The target is a radical SAM core domain-containing protein from Methanothermobacter.

Target sequence: MVRHIQRKRTDAEFILATNGFCTPGTLRRLLDFTSLFSFEIKALSDELHRNLTGAPSEPVLRNAGYLAGKFPERIRIFRTVVIPGINHHEIPEIAGFLAEINPEVPYRLIGFRPNFMLYYHRGPERRLMERLVEECRAAGLERVDYSGHYPLLKADLESILRGKGCDLPGDCGSCRHTVCRAMVREPWRDS

Starting minibinder sequence: KMRVFIQLDARPRDGGDDVENAEPLLLAIVIKPADEPEDDVDDFLSQLSLPASLTGKPPVVVV

Predicted complex (target, then binder):
């Protein structure tokens, strides 16, 4: 599929987002087709990684280390979803792992949005995300940022979407639908 | 120019550890002009990747 698209659309740029669970041989084949990688690391420890994904951590960390060490120019972003109380304590350790290999790789923290698998679990507050970015930098990474902070439960978001209104700041990131910030450039209080 | 984002994960079959026999999961394809800013693509794909590892039935979303 990818090779066929490349032959017909030579101006297309292919970005592969992966959870990194593949053999070294498969990763090398993916490098032949992929302009840039977005690489998800969900946890560092094997136990937590298995609990979140069903997969061992070692193949994922091996592949992350290979890209960070050998092909840093092919990395669009490393990323981790921050799930408060579940994986947030490992975030600085993931950053340390990457920094020991290449401190210049970009790393983005993504705020967890409640979903059907963790419906009642809250997303991270802004202060937690900002603290984790600082801790990742202290672990040696030079290029760390974050996207989103989602303190609301999904049930609260559904009430907002049904038109009940909301008192939160407009940049809180709690609304999963992309139209909240796009339709109201400012917070809804700015109406 | 166009950017084609493909979220392609994999998982062990039958609850094993075997990366050699991993099951591929095509979760999403996002197609956007290369000059269009897209800061929320990574957020969207990360949130989609987290639960799909557990279900085994990936939705394919094209934007």
């Amino acid at each position: 599929m990818v090779r066929h698209i490349q032959r017909k659309r030579t101006d297309a740029e292919f970005i592969l987002a992966t959870n990194g669970f593949c053999t070294p041989g498969t990763l090398r084949r993916l490098l032949d087709f992929t302009s840039l990688f977005s690489f998800e690391i969900k946890a560092l420890s094997d136990e937590l990684h298995r609990n979140l994904t069903g997969a061992p951590s070692e193949p994922v960390l091996r592949n992350a280390g290979y890209l960070a060490g050998k092909f840093p120019e092919r990395i669009r972003i490393f990323r981790t979803v921050v799930i408060p109380g579940i994986n947030h304590h490992e975030i600085p350790e993931i950053a340390g792992f990457l920094a020991e290999i290449n401190p210049e790789v970009p790393y983005r923290l993504i705020g967890f949005r409640p979903n059907f698998m963790l419906y009642y679990h809250r997303g991270p507050e802004r202060r937690l995300m900002e603290r984790l970015v600082e801790e990742c930098r202290a672990a040696g990474l030079e290029r760390v940022d974050y996207s989103g902070h989602y303190p609301l439960l999904k049930a609260d978001l559904e009430s907002i979407l049904r038109g009940k209104g909301c008192d939160l700041p407009g940049d809180c990131g709690s609304c999963r639908h992309t139209v909240c910030r796009a339709m109201v450039r400012e917070p809804w209080r700015d109406s | 120019k166009m950017r084609v984002f493909i979220q392609l994960d994999a998982r062990p079959r039958d609850g094993g550890d075997d990366v050699e026999n991993a099951e591929p999961l095509l979760l999403a394809i996002v197609i956007k002009p290369a000059d269009e800013p897209e800061d929320d693509v990574d957020d969207f794909l990360s949130q989609l990747s987290l639960p799909a590892s557990l279900t085994g039935k990936p939705p394919v979303v094209v934007v």

All structures and effects on binding described here are computed, and none has been measured.

## Design 1: D9Q

In this binder, D9Q is predicted to reduce binding. Asp9, on the binder's first strand, lies against the target's Asn19 and hydrogen bonds to its backbone. Glutamine keeps the contact but loses the bond, probably because the longer side chain carries its polar end too far out. The starting sequence remains the working design.

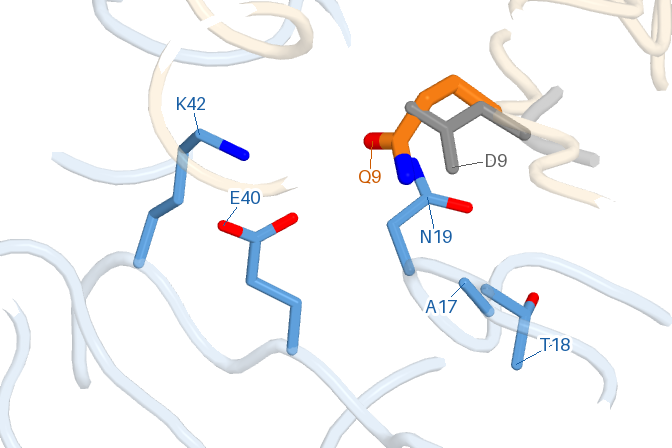
D9Q near the target's Ala17, Thr18 and Asn19, with the old side chain in gray, the new one in orange and target residues in blue. Throughout, dashed lines are the polar contacts of just the one model drawn; the description keeps to bonds found in a majority of the models.

## Design 2: Q47N

As for Q47N, the binder is expected to bind about as well as before. Gln47, on the binder's first helix, hydrogen bonds to the backbone of the target's Gly111 and Arg113. The shorter asparagine makes the same bonds and adds contact with the target's Phe112. Either amide seems to serve, and the working design is unchanged.

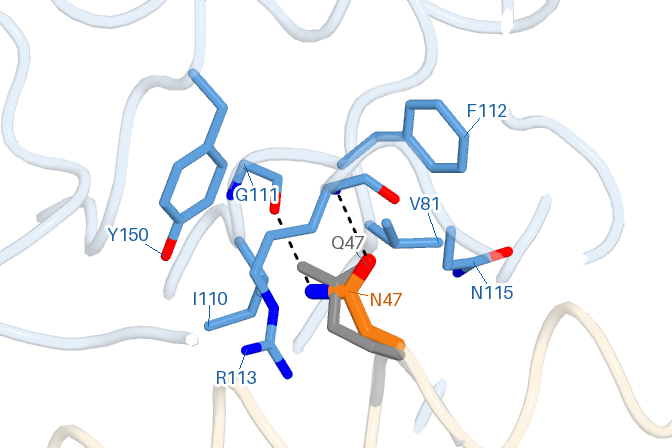
Q47N beside the target's Gly111, Phe112 and Arg113.

## Design 3: D42E

For D42E, the computed verdict is an equivalent binder. Asp42, on the same helix, forms salt bridges with the target's Arg76, Arg79 and Arg108. Glutamate gives up Arg108 but keeps the others, while reaching the target's Ser38 and Ile77. This basic patch apparently accepts an acid of either length. Asp42 stays.

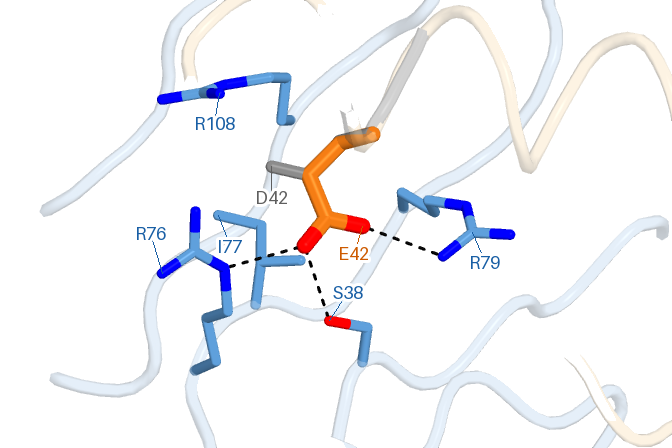
D42E among the target's Ser38, Arg76, Ile77, Arg79 and Arg108.

## Design 4: F5W, P12I, D17M

With F5W, P12I and D17M together, predicted affinity drops sharply. On the binder's first strand, tryptophan rests on the target's Ile15 and Arg76, as Phe5 does. In the following loop, Ile12 keeps proline's contacts with the target's Phe21, Gly54 and Ala55 and adds Thr53, while Met17 loses the salt bridge to the target's Arg50. Farther off, the binder's Asp42 lets go of the target's Arg79. Removing a proline may loosen the loop, but no mutation can be singled out, and none is kept.

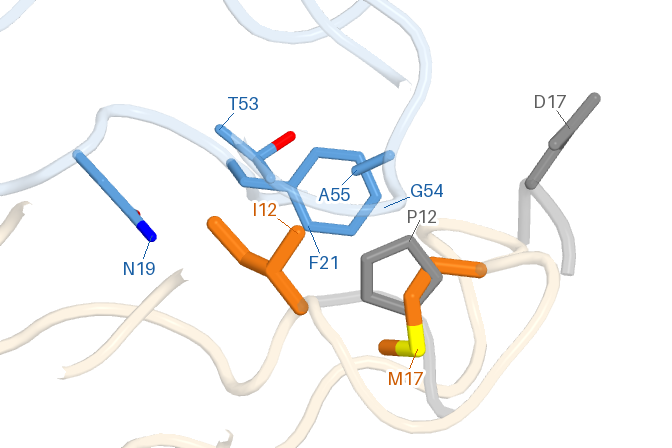
P12I and D17M near the target's Phe21, Thr53, Gly54 and Ala55, with the old binder laid onto the new pose.

## Design 5: I6L

If the binder takes on I6L, its predicted engagement with the target is preserved. Ile6 pairs with the target's strand through backbone hydrogen bonds to Ile15 and Ala17. Leucine keeps these, although side-chain packing against the target's Leu16 is lost. The main chain seems to do most of the work here, and Ile6 stays.

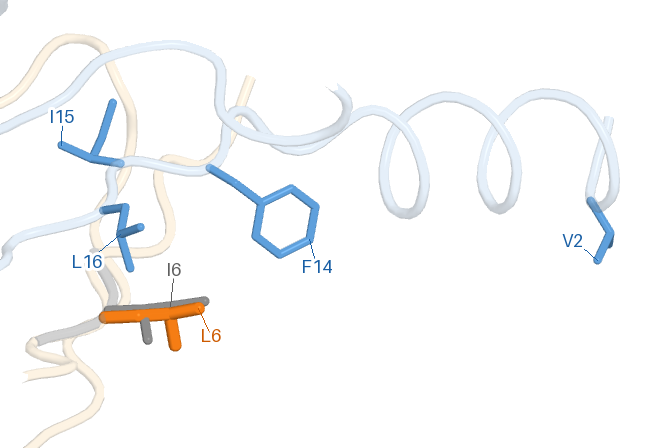
I6L alongside the target's Phe14, Ile15 and Leu16.

## Design 6: A10D

A10D falls in the class of weaker predicted binders. Ala10, at the end of the binder's first strand, makes a backbone hydrogen bond to the target's Asn19 and touches Phe21. Aspartate does both too, so the contacts do not explain the loss. One possibility is the cost of shielding a charge from water beside an aromatic ring. The mutation is dropped.

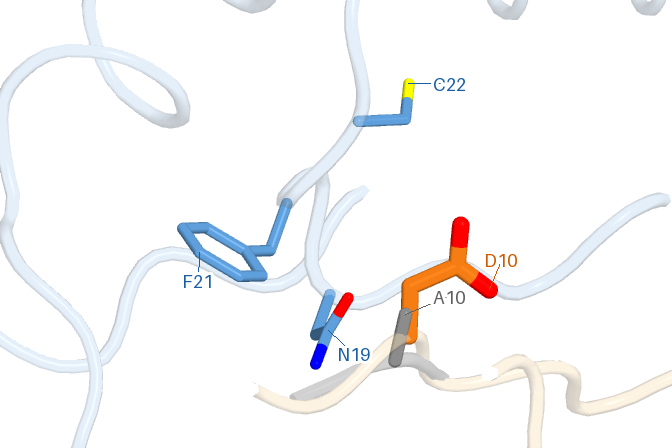
A10D next to the target's Asn19, Phe21 and Cys22.

## Design 7: D42H, F44W, T55S

Combining D42H, F44W and T55S on the binder's first helix reduces predicted binding. Histidine touches the target's Ile77 but makes none of Asp42's salt bridges. The binder's Phe44 and Thr55 only graze the target's Arg176 and Met117, respectively, and their replacements make no lasting contact. Losing the acid is the likeliest cause, though it is not isolated here. The working design stands.

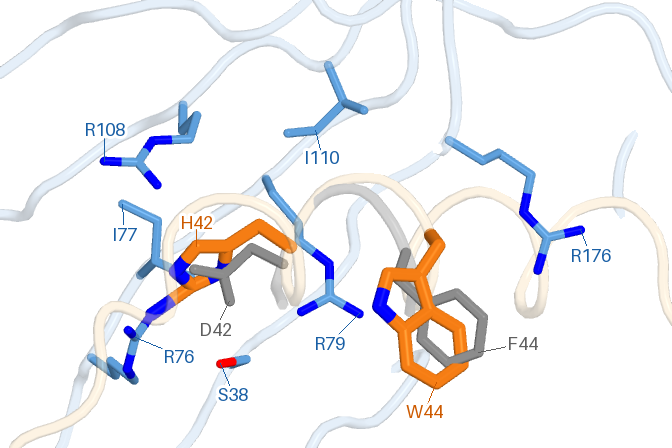
D42H and F44W with the target's Arg76, Ile77, Arg79, Arg108 and Arg176.

## Design 8: D17S

With D17S, the binder ends up with much the same predicted affinity. Asp17, in the binder's loop, forms a salt bridge with the target's Arg50 and lies on Pro56; serine retains only the Pro56 contact. An ion pair at the rim may be worth little because water competes for both partners. This also suggests that the lost bridge alone does not explain design 4. Asp17 stays.

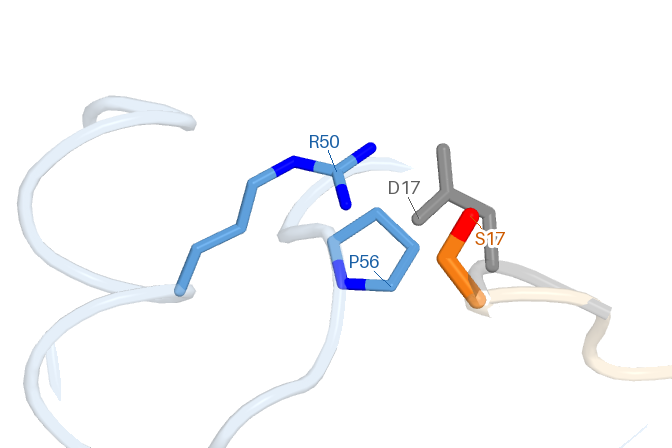
D17S near the target's Arg50 and Pro56.

## Design 9: D9G, E20D, D43E

For D9G, E20D and D43E, the computed verdict is a badly impaired binder. Glycine loses the hydrogen bond from binder position 9 to the target's Asn19, and the shorter Asp20 in the loop scarcely reaches the target's Thr23. On the helix, Glu43 trades aspartate's links to the target's Arg113 and Tyr150 for Ser147, Gly148 and Arg176. The binder's Ser46 and Ser49 also lose hydrogen bonds to the target's Glu40 and Lys42, respectively. The result fits a need for Asp9, but the blame may be shared. All three are discarded.

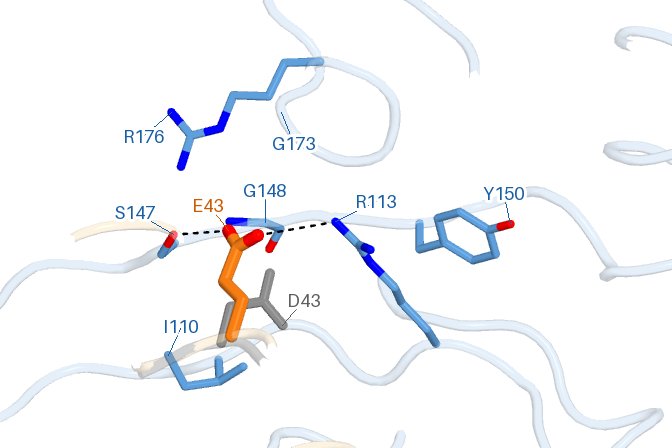
D43E among the target's Arg113, Ser147, Gly148, Tyr150 and Arg176.

## Design 10: V19Q

With V19Q, predicted affinity stays flat. Val19, in the binder's loop, sits on the target's Phe21, Cys22, Thr23 and Pro59. Glutamine loses Cys22 but hydrogen bonds to the target's Arg62, so a polar gain may offset a little lost packing. The working design keeps valine.

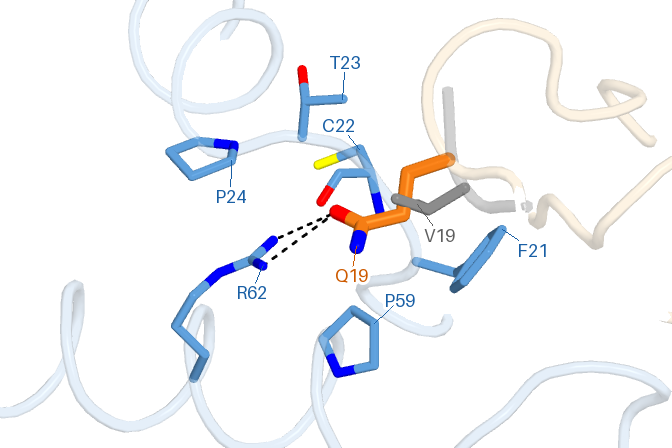
V19Q beside the target's Phe21, Cys22, Thr23, Pro59 and Arg62.

## Design 11: I31P, Q47N, P51Y

If the binder takes on I31P, Q47N and P51Y, its engagement with the target is predicted to be enhanced. Position 31, on the binder's second strand, has no steady target contact with either residue. Asn47 behaves as in design 2, where it was neutral alone. Pro51 only brushes the target, whereas tyrosine lies against the target's Phe116 and Met117. An aromatic ring suits that hydrophobic surface, and removing proline may also steady the helix. P51Y is thus a plausible contributor, though untested alone. All three mutations enter the working design.

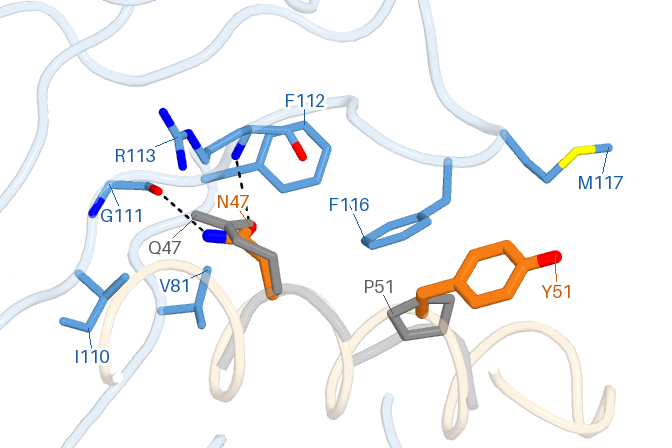
Q47N and P51Y with the target's Gly111, Phe112, Arg113, Phe116 and Met117.

## Design 12: P59I

P59I belongs with the stronger predicted binders. Neither proline nor isoleucine at this position on the binder's third strand makes steady contact with the target, so the effect is presumably indirect. Isoleucine favors strands and restores a backbone NH, which could stabilize the fold. Elsewhere, the binder's Ser53 and Leu54 gain packing on the target's Lys42 and Leu118, respectively, while binder residues Val19 and Asn47 each lose a little. P59I is carried forward.

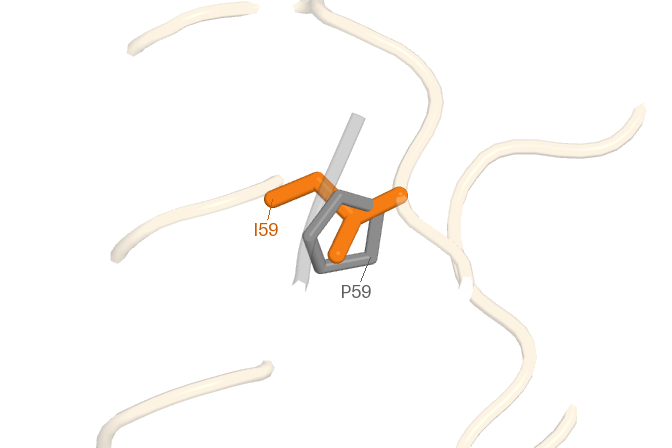
P59I, with no target residue close enough to be drawn.

## Design 13: M2Y, N47D, Y51V

In this binder, M2Y, N47D and Y51V together are predicted to reduce binding. Tyr2 keeps methionine's backbone pairing with the target's Glu13. Asp47 gains a salt bridge to the target's Arg113 but loses the hydrogen bonds to the backbone there and at Gly111; unlike an amide, a carboxylate cannot donate to a carbonyl. Val51 no longer reaches the target's Met117. Either helix change could be responsible, and the working design is unchanged.

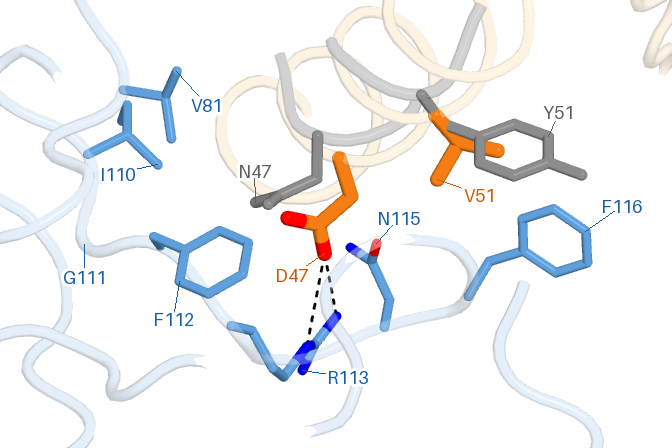
N47D and Y51V near the target's Gly111, Arg113, Asn115 and Phe116.

## Design 14: D42N, L48W, L50K

As for D42N, L48W and L50K, the binder is expected to bind far worse. On the helix, neutral Asn42 loses the salt bridges to the target's arginines, and position 48 stays clear of the target before and after. The binder's Leu50 nestles among the target's Lys42, Val81, Ile83 and Phe112, whereas lysine holds only Val81. A positive charge seems poorly suited to a greasy pocket edged by another lysine. The effects cannot be separated, and none of the mutations is kept.

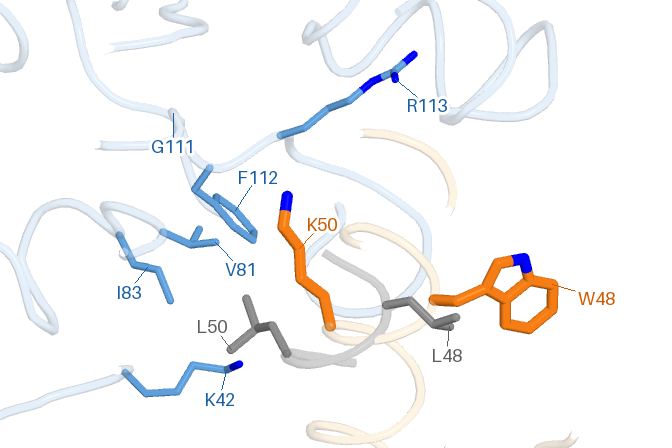
L50K and L48W with the target's Lys42, Val81, Ile83 and Phe112.

## Design 15: D9E, A22L, D42N

For D9E, A22L and D42N, the computed verdict is a much weaker binder. Glu9 keeps the charge yet loses the hydrogen bond to the target's Asn19 backbone, suggesting again that length matters. Leu22, in the binder's loop, touches the target's Phe21 just as alanine does. Asn42 manages only a hydrogen bond to the target's Arg79. Every design lacking an acid at binder position 42 has fared worse, although always with other mutations present. These three are set aside.

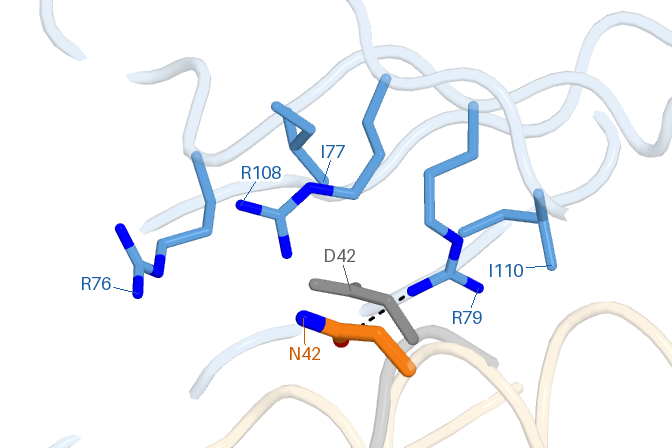
D42N facing the target's Arg76, Arg79 and Arg108.

## Design 16: Q7L

With Q7L, predicted affinity goes down. Gln7, on the binder's first strand, lies on the target's Ala17 and hydrogen bonds to Arg79. Leucine preserves the packing but cannot make the bond, probably leaving the arginine with a less suitable neighbor. Gln7 stays.

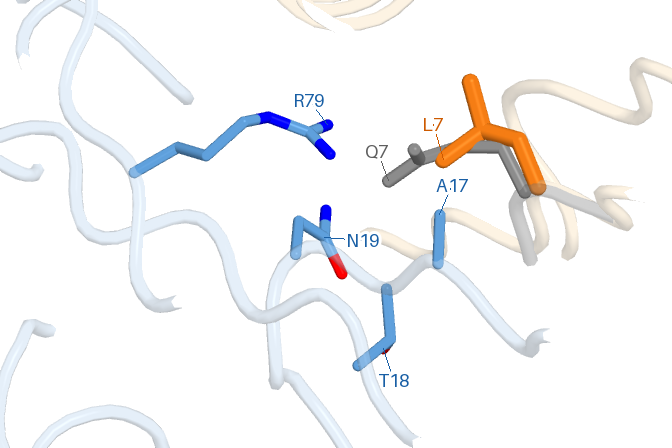
Q7L beside the target's Ala17 and Arg79.

## Design 17: Y51F

If the binder takes on Y51F, its modelled engagement is preserved. In the working design, Tyr51 rests on the target's Met117; phenylalanine contacts both Met117 and Phe116. The hydroxyl therefore looks dispensable, with the ring supplying the packing. Tyr51 is retained.

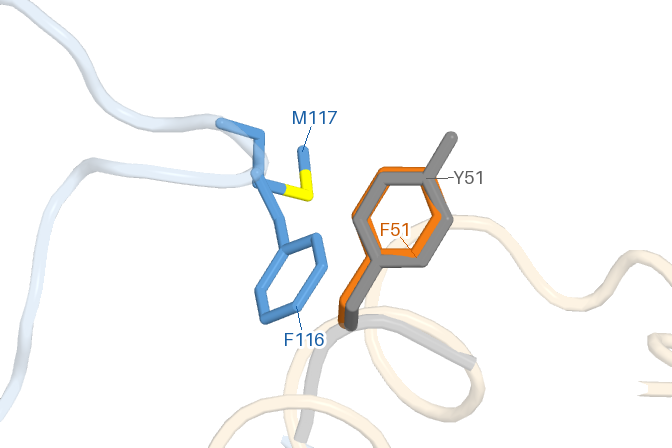
Y51F against the target's Phe116 and Met117.

## What the target wants

The best overall is design 12, which carries I31P, Q47N, P51Y and P59I and is predicted to bind far better than the starting binder, with a confidently modelled interface.

Final sequence: KMRVFIQLDARPRDGGDDVENAEPLLLAIVPKPADEPEDDVDDFLSNLSLYASLTGKPIVVVV

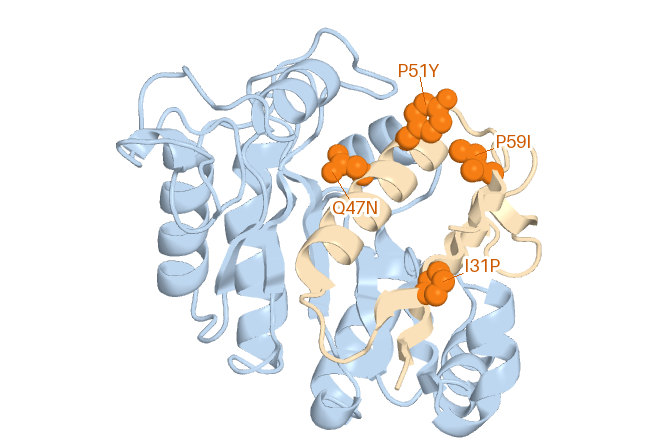
The final complex, with the target in pale blue, the binder in pale orange and side chains that differ from the start as orange spheres.

The predictions favor a binder whose first strand, from Met2 to Ala10, hydrogen bonds along the target from Glu13 to Asn19. On that strand they favor Gln7 to meet the target's Arg79, the short Asp9 to reach the backbone of the target's Asn19, and alanine over aspartate at position 10.

On the binder's helix, they favor an acid at 42 for the target's arginine cluster, an amide at 47 for the target's backbone at Gly111 and Arg113, leucine at 50 for the hydrophobic pocket, and an aromatic ring at 51 by the target's Met117. The binder's Asp43 and Ser46 extend the polar network. Designs that neutralize position 42, put a charge at 47 or 50, or shrink 51 are all predicted to bind worse, so these changes are best avoided, though each is seen only in combination.

The binder's loop tolerates serine at 17 and glutamine at 19. Away from the interface, the predictions favor isoleucine over proline at binder position 59, a sign that the supporting fold may matter as well as the contacts.